# Antibody substitutions against a ribonuclease P protein

The target is the ribonuclease P protein component from unclassified Gammaproteobacteria: MIPSSNISFDRVIEKGHLLSNEYYKLFYIFKNNGTCRLGISLPKAAITKAHDRNRLKRVIRNSMDSLKKEKLDLVFLLKKNRGQYLKNDDMIVRDHLIRDSKTILLKKDNDGIS

The starting binder is an antibody Fv: VH: EVQLQQSGPVLVKPGASVKISCKASGYTSTNDFMHWVRQSNGKSLEWIGRILFNPWFRSYKHNFKDKASLTVDKSSSTAYMELHSLTSEDSAVYYCARDELDYWGQGTTLTVSS VL: QAVVTQESALTTSPGETVTLTCRSSTGDVTEFYQANWVQEKPDHLFTGLIAGTSNRQPGVPARFSGSLIGDKAALTITGAQTEDEAIYFCALQLRPSTVFGGGTKLTVL

Backbone model:
């Protein structure tokens, strides 16, 4: 699981690559030094209860576990998907994040000399 | 249901500044971009920039960094684009477009008459 | 500075499958993850069809699909209809900017 970390959202959003779907935006940028860091934005307008937000944070961190050893900064922004985020949406977000993690690793191999 | 309502057409002289508004309704804007795009004489589209409501962030195409200033009023769900130092080459129809470029405003015709 | 290239015009017939393509002029094509497709109909009516390379937007007919073919983005219309006659723009998400192609005029005869 990627640990909680203090990250500059602005830098990652400005300079990072974007993977997007109807549930979220995921920005990522490779770096030369340091550990994998992940920032998460879950607006109360999209997911009102704190325990639901904490649950989704755990889903996000676990779903991208394959990236935990990479020199990578990530920012996850939850979108409002026509209404409130529901517990059943966890499975959909997990599946998207697993696919996106594979895409990021493949992008590393194509860009990874940088 | 989703609507982006833009301010009306503008006729100005070279050197002026104008502010174009884009009021969003039918959805709650959270972690969504609003894009600004122009189309000159029915030709190709030119991306100007984007602004993120939450967290608040802006980015511009390089050639528009000194031409355009993007702002938002979160309480009224309205995005603004101010265009500076206008010339006849800035005459175009200006559009706002939601996050996925899925919904577009009706366009604001800007005429800069030398 | 990247230039996004689309076919200038394509002609198809009702019921046929047509594929529009979108590529970058730079050597960084493999860094494009997300392509959006937008339809322009008469009276400057813009509607988004595809986001995130393959995500069909709500209300968009199922005959429209998006994909990544090699280092290009592609919009496929399976069973084109006369109402699909329009200009189709692709937009590639380059950082920090988005770049539109010149648009493809699709004629359905």
């Amino acid at each position: 699981m990627i640990p909680s970390s203090n990250i500059s959202f602005d830098r990652v959003i400005e300079k990072g690559h974007l993977l997007s779907n109807e549930y979220y935006k995921l920005f990522y940028i490779f770096k030369n030094n340091g550990t994998c860091r992940l920032g998460i934005s879950l607006p109360k307008a999209a997911i009102t209860k704190a325990h639901d937000r904490n649950r989704l944070k755990r889903v996000i961190r676990n779903s991208m576990d394959s990236l935990k050893k990479e020199k990578l900064d990530l920012v996850f922004l939850l979108k409002k998907n026509r209404g409130q985020y529901l517990k059943n949406d966890d499975m959909i977000v997990r599946d998207h994040l697993i696919r996106d993690s594979k895409t990021i690793l493949l992008k590393k191999d194509n860009d990874g000399i940088s | 249901e989703v609507q982006l309502q833009q301010s009306g057409p503008v006729l100005v002289k070279p050197g002026a500044s104008v502010k174009i508004s884009c009021k969003a309704s039918g959805y709650t804007s959270t972690n969504d971009f609003m894009h600004w795009v122009r189309q000159s004489n029915g030709k190709s589209l030119e991306w100007i920039g984007r602004i993120l409501f939450n967290p608040w962030f802006r980015s511009y195409k390089h050639n528009f960094k000194d031409k355009a200033s993007l702002t938002v009023d979160k309480s009224s769900s309205t995005a603004y684009m101010e265009l500076h130092s206008l010339t006849s080459e800035d005459s175009a129809v200006y559009y706002c477009a939601r996050d996925e470029l899925d919904y577009w405003g009706q366009g604001t015709t800007l005429t800069v008459s030398s | 500075q990247a230039v996004v290239t689309q076919e200038s015009a394509l002609t198809t017939s009702p019921g046929e499958t047509v594929t529009l393509t979108c590529r970058s002029s730079t050597g960084d094509v493999t860094e494009f993850y997300q392509a959006n497709w937008v339809q322009e109909k008469p009276d400057h009516l813009f509607t988004g069809l595809i986001a995130g390379t393959s995500n069909r937007q709500p209300g968009v007919p199922a005959r429209f699909s998006g994909s990544l073919i090699g280092d290009k983005a592609a919009l496929t219309i399976t069973g084109a209809q006369t109402e699909d006659e329009a200009i189709y723009f692709c937009a590639l998400q380059l950082r920090p900017s988005t770049v539109f192609g010149g648009g493809t005029k699709l004629t359905v005869l």

The site spans a target helix carrying Asp10, Ile13 and Glu14, strands carrying Leu19, Ser20, Lys25 and Phe27, loop residues such as Pro43 and Lys79, and a helical stretch from Thr103 to Asn110. Binder residues are marked heavy or light, and all others belong to the target. Numbering is sequential along each chain and follows no antibody scheme.

All structures and effects on binding are computed rather than measured, with each outcome reflecting how a predicted interface scores. Each variant is built on and compared with the current lead, initially the starting design.

## 1. Light Q34H

What happens when histidine replaces light Gln34 in CDR-L1?

The variant is about level by the score, so the starting design stays. Both side chains rest against Leu19, and the ring finds no new partner.

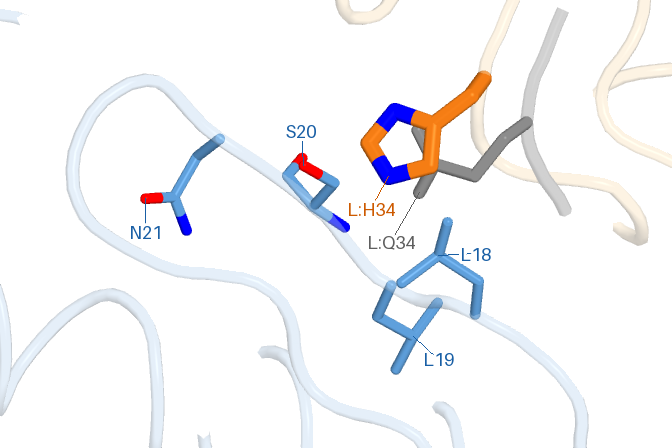
Light Q34H is shown near Leu18, Leu19, Ser20 and Asn21, with the old side chain gray, the new one orange and target residues blue. Only one of the repeated predictions is pictured each time, with dashes for its possible hydrogen bonds; the text counts only contacts that most of the models share.

## 2. Heavy F57I

How does isoleucine fare in place of heavy Phe57 in CDR-H2?

It is far superior by the score, and the variant becomes the current lead. Phenylalanine contacts only Ile13, whereas isoleucine also reaches Phe9, Asp10 and Glu14. A compact, branched side chain probably fits this helical surface more closely. Elsewhere, light Phe32 gains contact with Asn110, and light Tyr33 forms a hydrogen bond to Lys107.

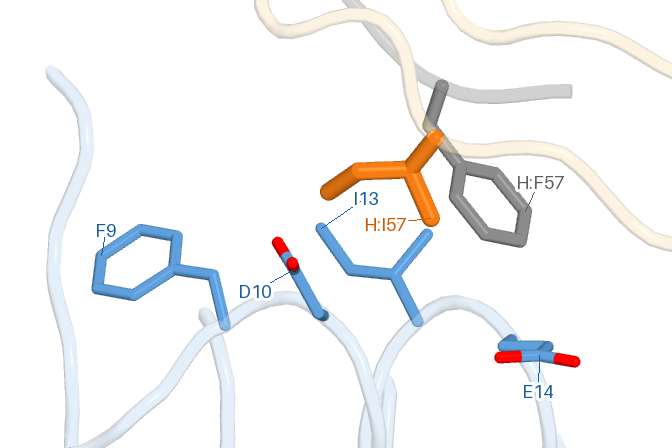
Heavy F57I is shown with Phe9, Asp10, Ile13 and Glu14.

## 3. Heavy W56G

What follows from changing neighboring heavy Trp56 to glycine?

By the score this variant is superior, and the substitution is carried forward. Neither residue touches the target consistently, so contacts do not explain the gain. Glycine's backbone freedom may help CDR-H2 settle.

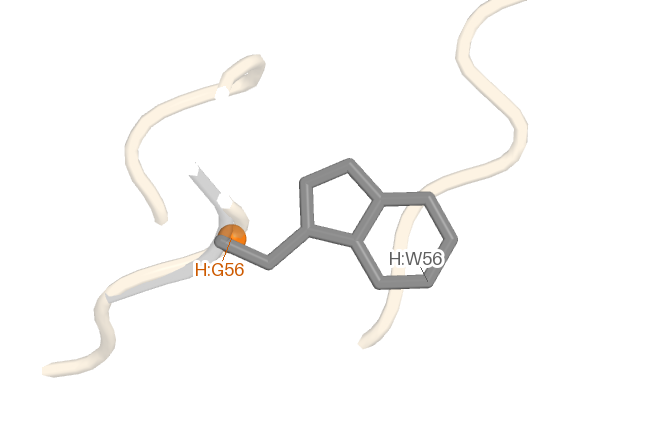
Heavy W56G is shown, with no target residue near enough to draw.

## 4. Heavy F33G

What does glycine do in place of heavy Phe33 in CDR-H1?

The result is far inferior by the score, and the current lead stands. The ring lies against Ile13, Lys25 and Phe27, while glycine only grazes Lys25. Surrounding contacts also shift: heavy Leu52 moves from Leu77 to Ile13, and light Arg95 replaces heavy Arg50 in bonding to the Ile13 backbone. These adjustments apparently cannot make up for the missing nonpolar surface.

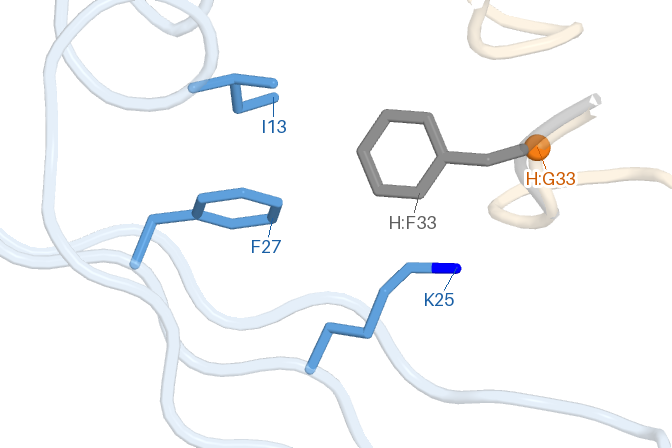
Heavy F33G is shown with Ile13, Lys25 and Phe27.

## 5. Light F32Y + Q34H + N55R

How do tyrosine and histidine in CDR-L1 combine with arginine in CDR-L2?

Together they are inferior by the score and are dropped. Light Phe32 contacts Thr103, Leu106, Lys107 and Asn110; tyrosine keeps only Lys107 of these, touching Tyr28 and hydrogen bonding to His17 instead. Light Gln34 bonds to the Ser20 backbone in the current lead, but histidine does not. Light Tyr33 also loses its Lys107 bond.

Light Asn55 merely brushes Asn21 and Glu22, while arginine meets Glu22 but brings positive charge near Lys79. Any of these changes could contribute.

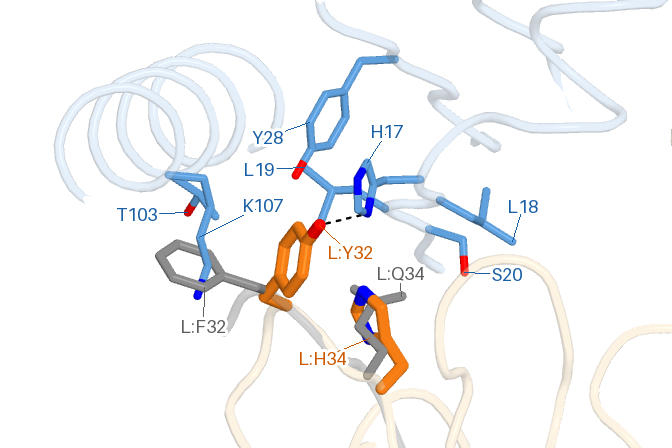
Light F32Y + Q34H is shown with His17, Leu19, Ser20, Tyr28, Thr103 and Lys107.

## 6. Light Q34H

What does histidine alone at light position 34 do to the current lead?

This time it is far inferior by the score, so glutamine stays. Histidine keeps Leu19 but loses Ser20, including the backbone hydrogen bond. The starting design has no such bond to lose, which may explain why the same substitution is neutral there. Variant 5 loses it at less cost, however, so the bond is probably only part of the explanation.

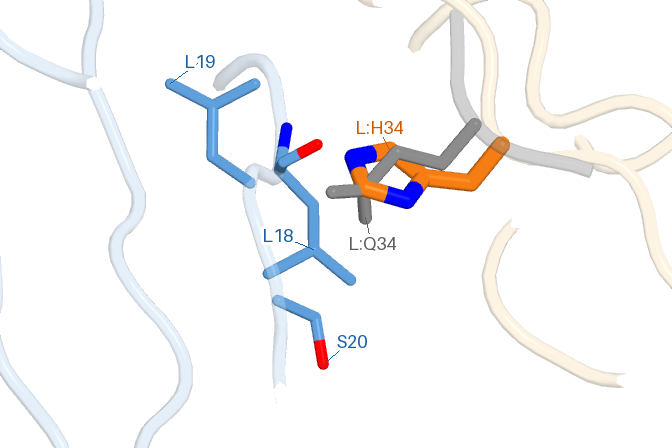
Light Q34H is shown with Leu18, Leu19 and Ser20.

## 7. Light F32L + Q34H + N55R

What if leucine at light position 32 accompanies the histidine and arginine?

The combination is inferior by the score and is not kept. Leucine makes no lasting contact, giving up phenylalanine's hold on the helix, and light Tyr33 loses its Lys107 bond. Light Arg55 meets Asn21 and Glu22 but again approaches Lys79.

Here light His34 retains the Ser20 bond, heavy Asp32 gains a salt bridge to Lys25, and light Gln93 reaches Leu18. Lost helix contacts and charge repulsion may outweigh those gains, though neither is isolated.

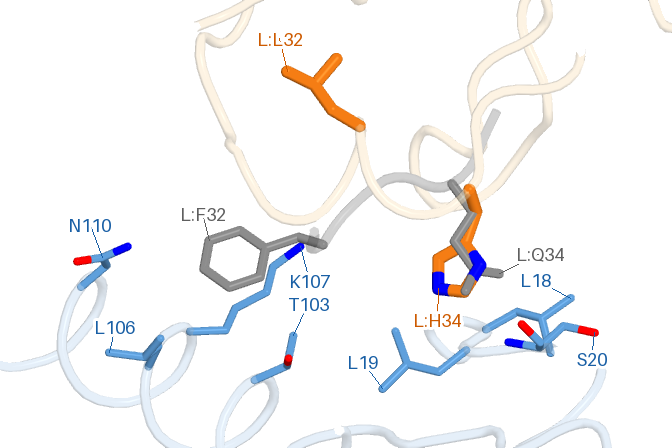
Light F32L + Q34H is shown with Leu19, Ser20, Thr103, Leu106, Lys107 and Asn110.

## 8. Heavy L52I + heavy S59E + light R95W

What comes of isoleucine and glutamate in CDR-H2 with tryptophan in CDR-L3?

This variant is far inferior by the score, leaving the current lead in place. Heavy Ile52 largely loses leucine's contact with Leu77, and heavy Glu59 gives up serine's hydrogen bond to the Glu14 backbone. Light Trp95 covers Lys15, Gly16 and His17 as arginine does, but bonds to the Gly16 backbone instead of His17.

Heavy Phe33 and heavy Arg50 also lose their interactions with Ile13. Disruption around that helix is a plausible cause, but no single substitution can be blamed.

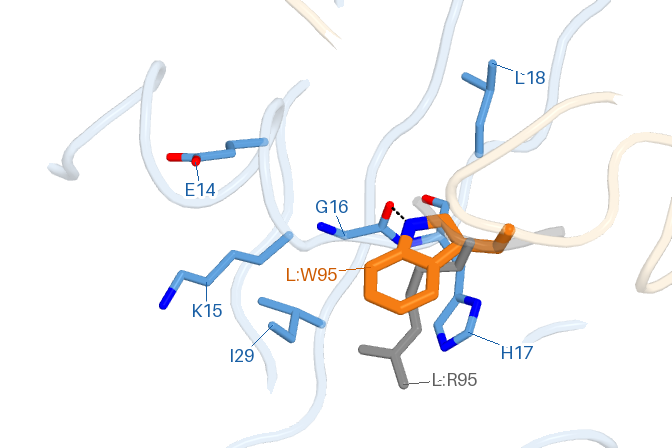
Light R95W is shown with Glu14, Lys15, Gly16, His17, Leu18 and Ile29.

## 9. Heavy T30R + F33S + I57Y

How do arginine and serine in CDR-H1 perform with tyrosine in CDR-H2?

By the score they are inferior, and none is retained. Heavy Arg30 keeps threonine's Pro43 contact and adds a hydrogen bond to Ser41. Heavy Tyr57 touches Phe9, Asp10 and Ile13, as isoleucine does in the current lead. Heavy Ser33 bonds to Lys25 but leaves Ile13 and Phe27, while heavy Leu52 shifts from Leu77 to Ile13. The resemblance to variant 4 suggests that losing the heavy Phe33 ring contributes.

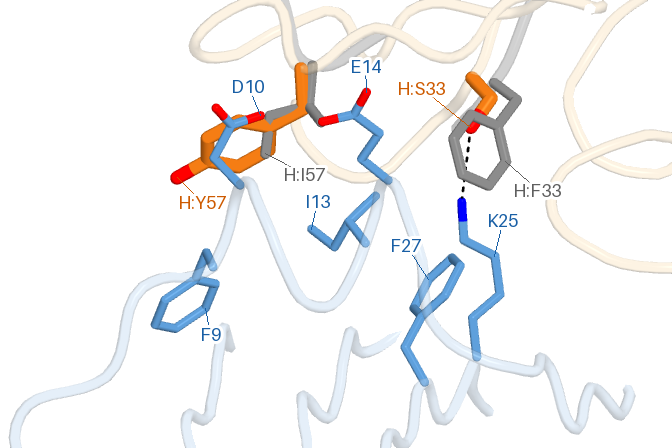
Heavy F33S + I57Y is shown with Phe9, Asp10, Ile13, Glu14, Lys25 and Phe27.

## 10. Light E31D

Does shortening light Glu31 in CDR-L1 to aspartate matter?

The variant is inferior by the score, so glutamate remains. Glutamate rests on Thr103, which aspartate scarcely reaches. Since the charge is unchanged, side-chain length is the likely difference.

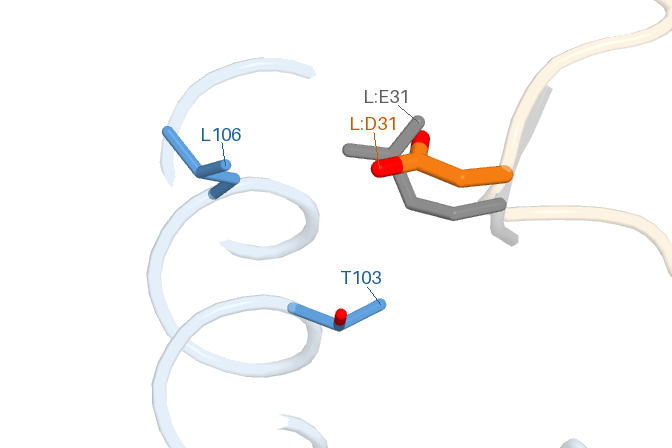
Light E31D is shown with Thr103 and Leu106.

## 11. Light F32L

How does leucine at light position 32 fare by itself?

It is far inferior by the score and is discarded. Leucine keeps Thr103 and Lys107 and adds Tyr28, but loses Leu106 and Asn110. Phenylalanine's broad ring seems better suited to spanning these helical turns. The contacts do not clearly explain why variant 7, which includes this substitution, suffers less.

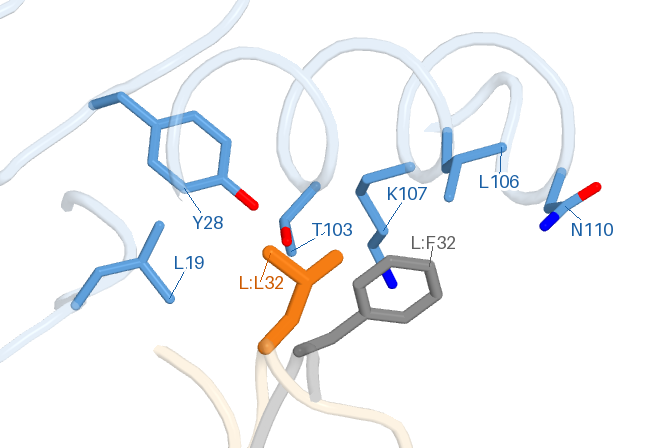
Light F32L is shown with Leu19, Tyr28, Thr103, Leu106, Lys107 and Asn110.

## 12. Heavy S29F

What is the effect of enlarging heavy Ser29 in CDR-H1 to phenylalanine?

The two designs are comparable by the score, and serine stays. Neither side chain engages the target steadily, so the added bulk probably lies outside the interface.

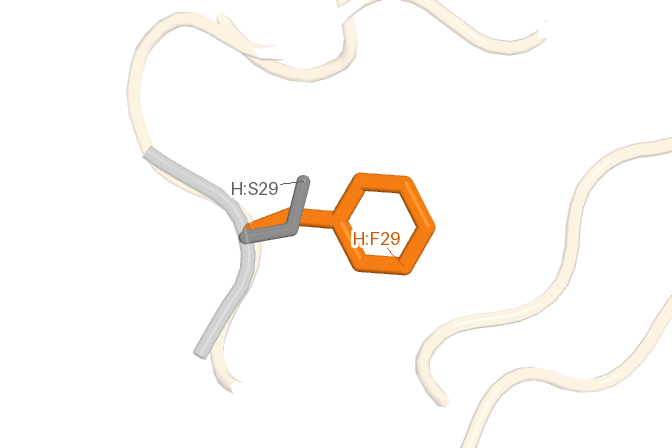
Heavy S29F is shown, with no target residue near enough to draw.

## 13. Heavy D32I

What happens when heavy Asp32 in CDR-H1 becomes isoleucine?

Isoleucine is inferior by the score and is not adopted. Both residues only skim Lys25 and Asn81, so direct contacts leave the result unexplained. A negative charge may suit this lysine-rich neighborhood better than a nonpolar group.

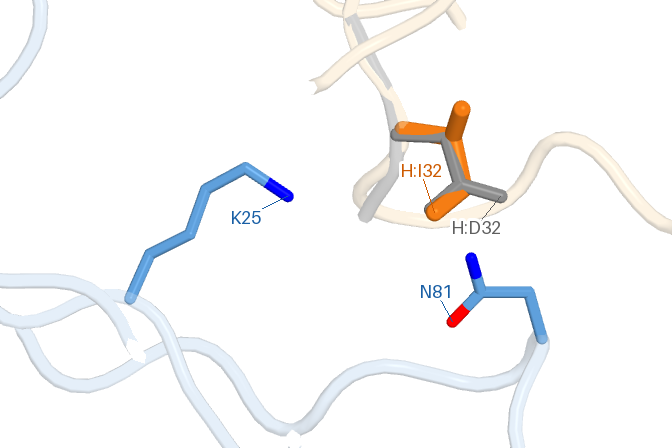
Heavy D32I is shown with Lys25 and Asn81.

## 14. Light R95H

How does histidine compare with light Arg95 in CDR-L3?

They are roughly tied by the score, so arginine remains. Histidine preserves contact with Gly16 and His17 and trades a hydrogen bond to His17 for one to the Lys15 backbone. Heavy Ile57 also regains Glu14. The exchanges appear to balance.

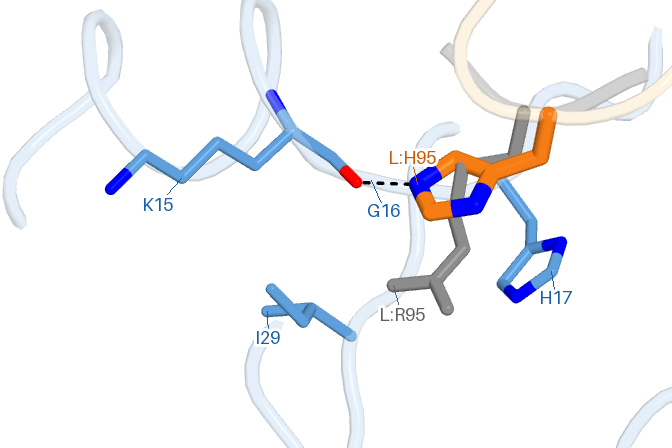
Light R95H is shown with Lys15, Gly16, His17 and Ile29.

## 15. Heavy T30P + heavy I57V + light N55T

What results from proline in CDR-H1, valine in CDR-H2 and threonine in CDR-L2?

The variant is superior by the score and becomes the current lead. Heavy Pro30 maintains the Pro43 contact and may stiffen its loop. Heavy Val57 keeps Asp10 and Ile13 while exchanging Phe9 for Glu14. Light Thr55 settles against Glu22, which asparagine only brushes, without adding positive charge near Lys79.

Elsewhere, heavy Ser29 gains contact with Lys80, heavy Leu52 with Ile13, and heavy Glu100 with Lys25. The credit belongs to the combination, since none of these substitutions is tested alone.

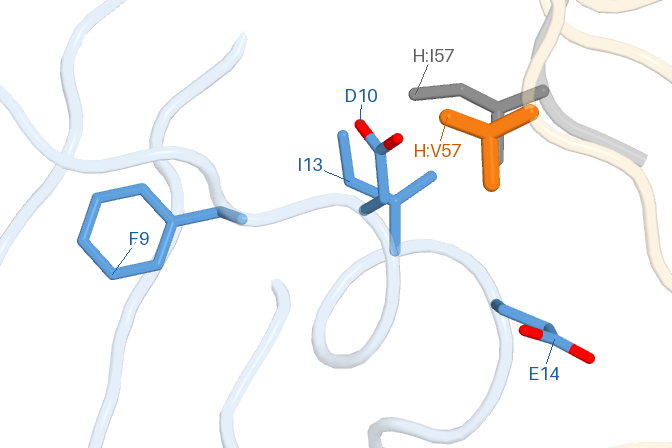
Heavy I57V is shown with Phe9, Asp10, Ile13 and Glu14.

## What this target wants from a binder

The best design overall carries heavy T30P + W56G + F57V and light N55T. It is far superior to the start by the score, and its interface is predicted with confidence.

Its sequence is: VH: EVQLQQSGPVLVKPGASVKISCKASGYTSPNDFMHWVRQSNGKSLEWIGRILFNPGVRSYKHNFKDKASLTVDKSSSTAYMELHSLTSEDSAVYYCARDELDYWGQGTTLTVSS VL: QAVVTQESALTTSPGETVTLTCRSSTGDVTEFYQANWVQEKPDHLFTGLIAGTSTRQPGVPARFSGSLIGDKAALTITGAQTEDEAIYFCALQLRPSTVFGGGTKLTVL

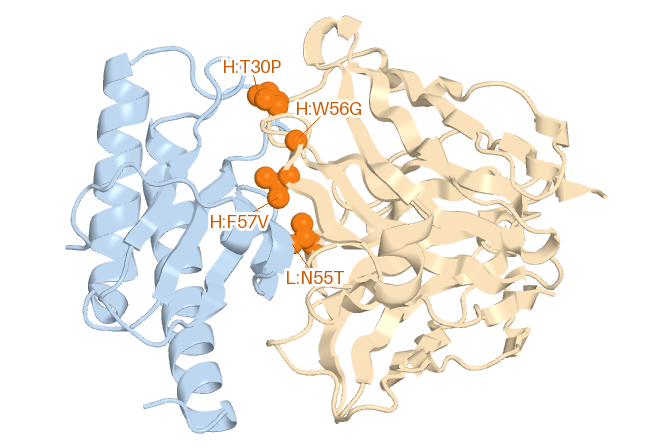
The final complex is shown with the target pale blue, the binder pale orange and side chains that differ from the start as orange spheres.

The predictions favor phenylalanine at heavy position 33, against Ile13, Lys25 and Phe27, and at light position 32, along the helix from Thr103 to Asn110. At heavy position 57 they favor a compact, branched side chain beside Asp10 and Ile13, with glycine preceding it.

Polar contacts complete the modelled interface. Light Gln34 bonds to Ser20, light Glu31 reaches Thr103, and either arginine or histidine serves at light position 95. Heavy Arg50 and heavy Ser59 bond to the backbone at Ile13 and Glu14, heavy Asn31 bonds to Lys25, Ser41 and Leu78, and heavy Asp99 and heavy Glu100 pair with Lys25 and Lys79, although none of these heavy positions is varied alone. Heavy Pro30, heavy Val57 and light Thr55 are supported only as a group.

The predictions argue against shrinking either key phenylalanine, shortening light Glu31, replacing heavy Asp32 with isoleucine, or putting histidine at light position 34 once glutamine engages Ser20. More tentatively, they favor keeping positive charge away from Lys79.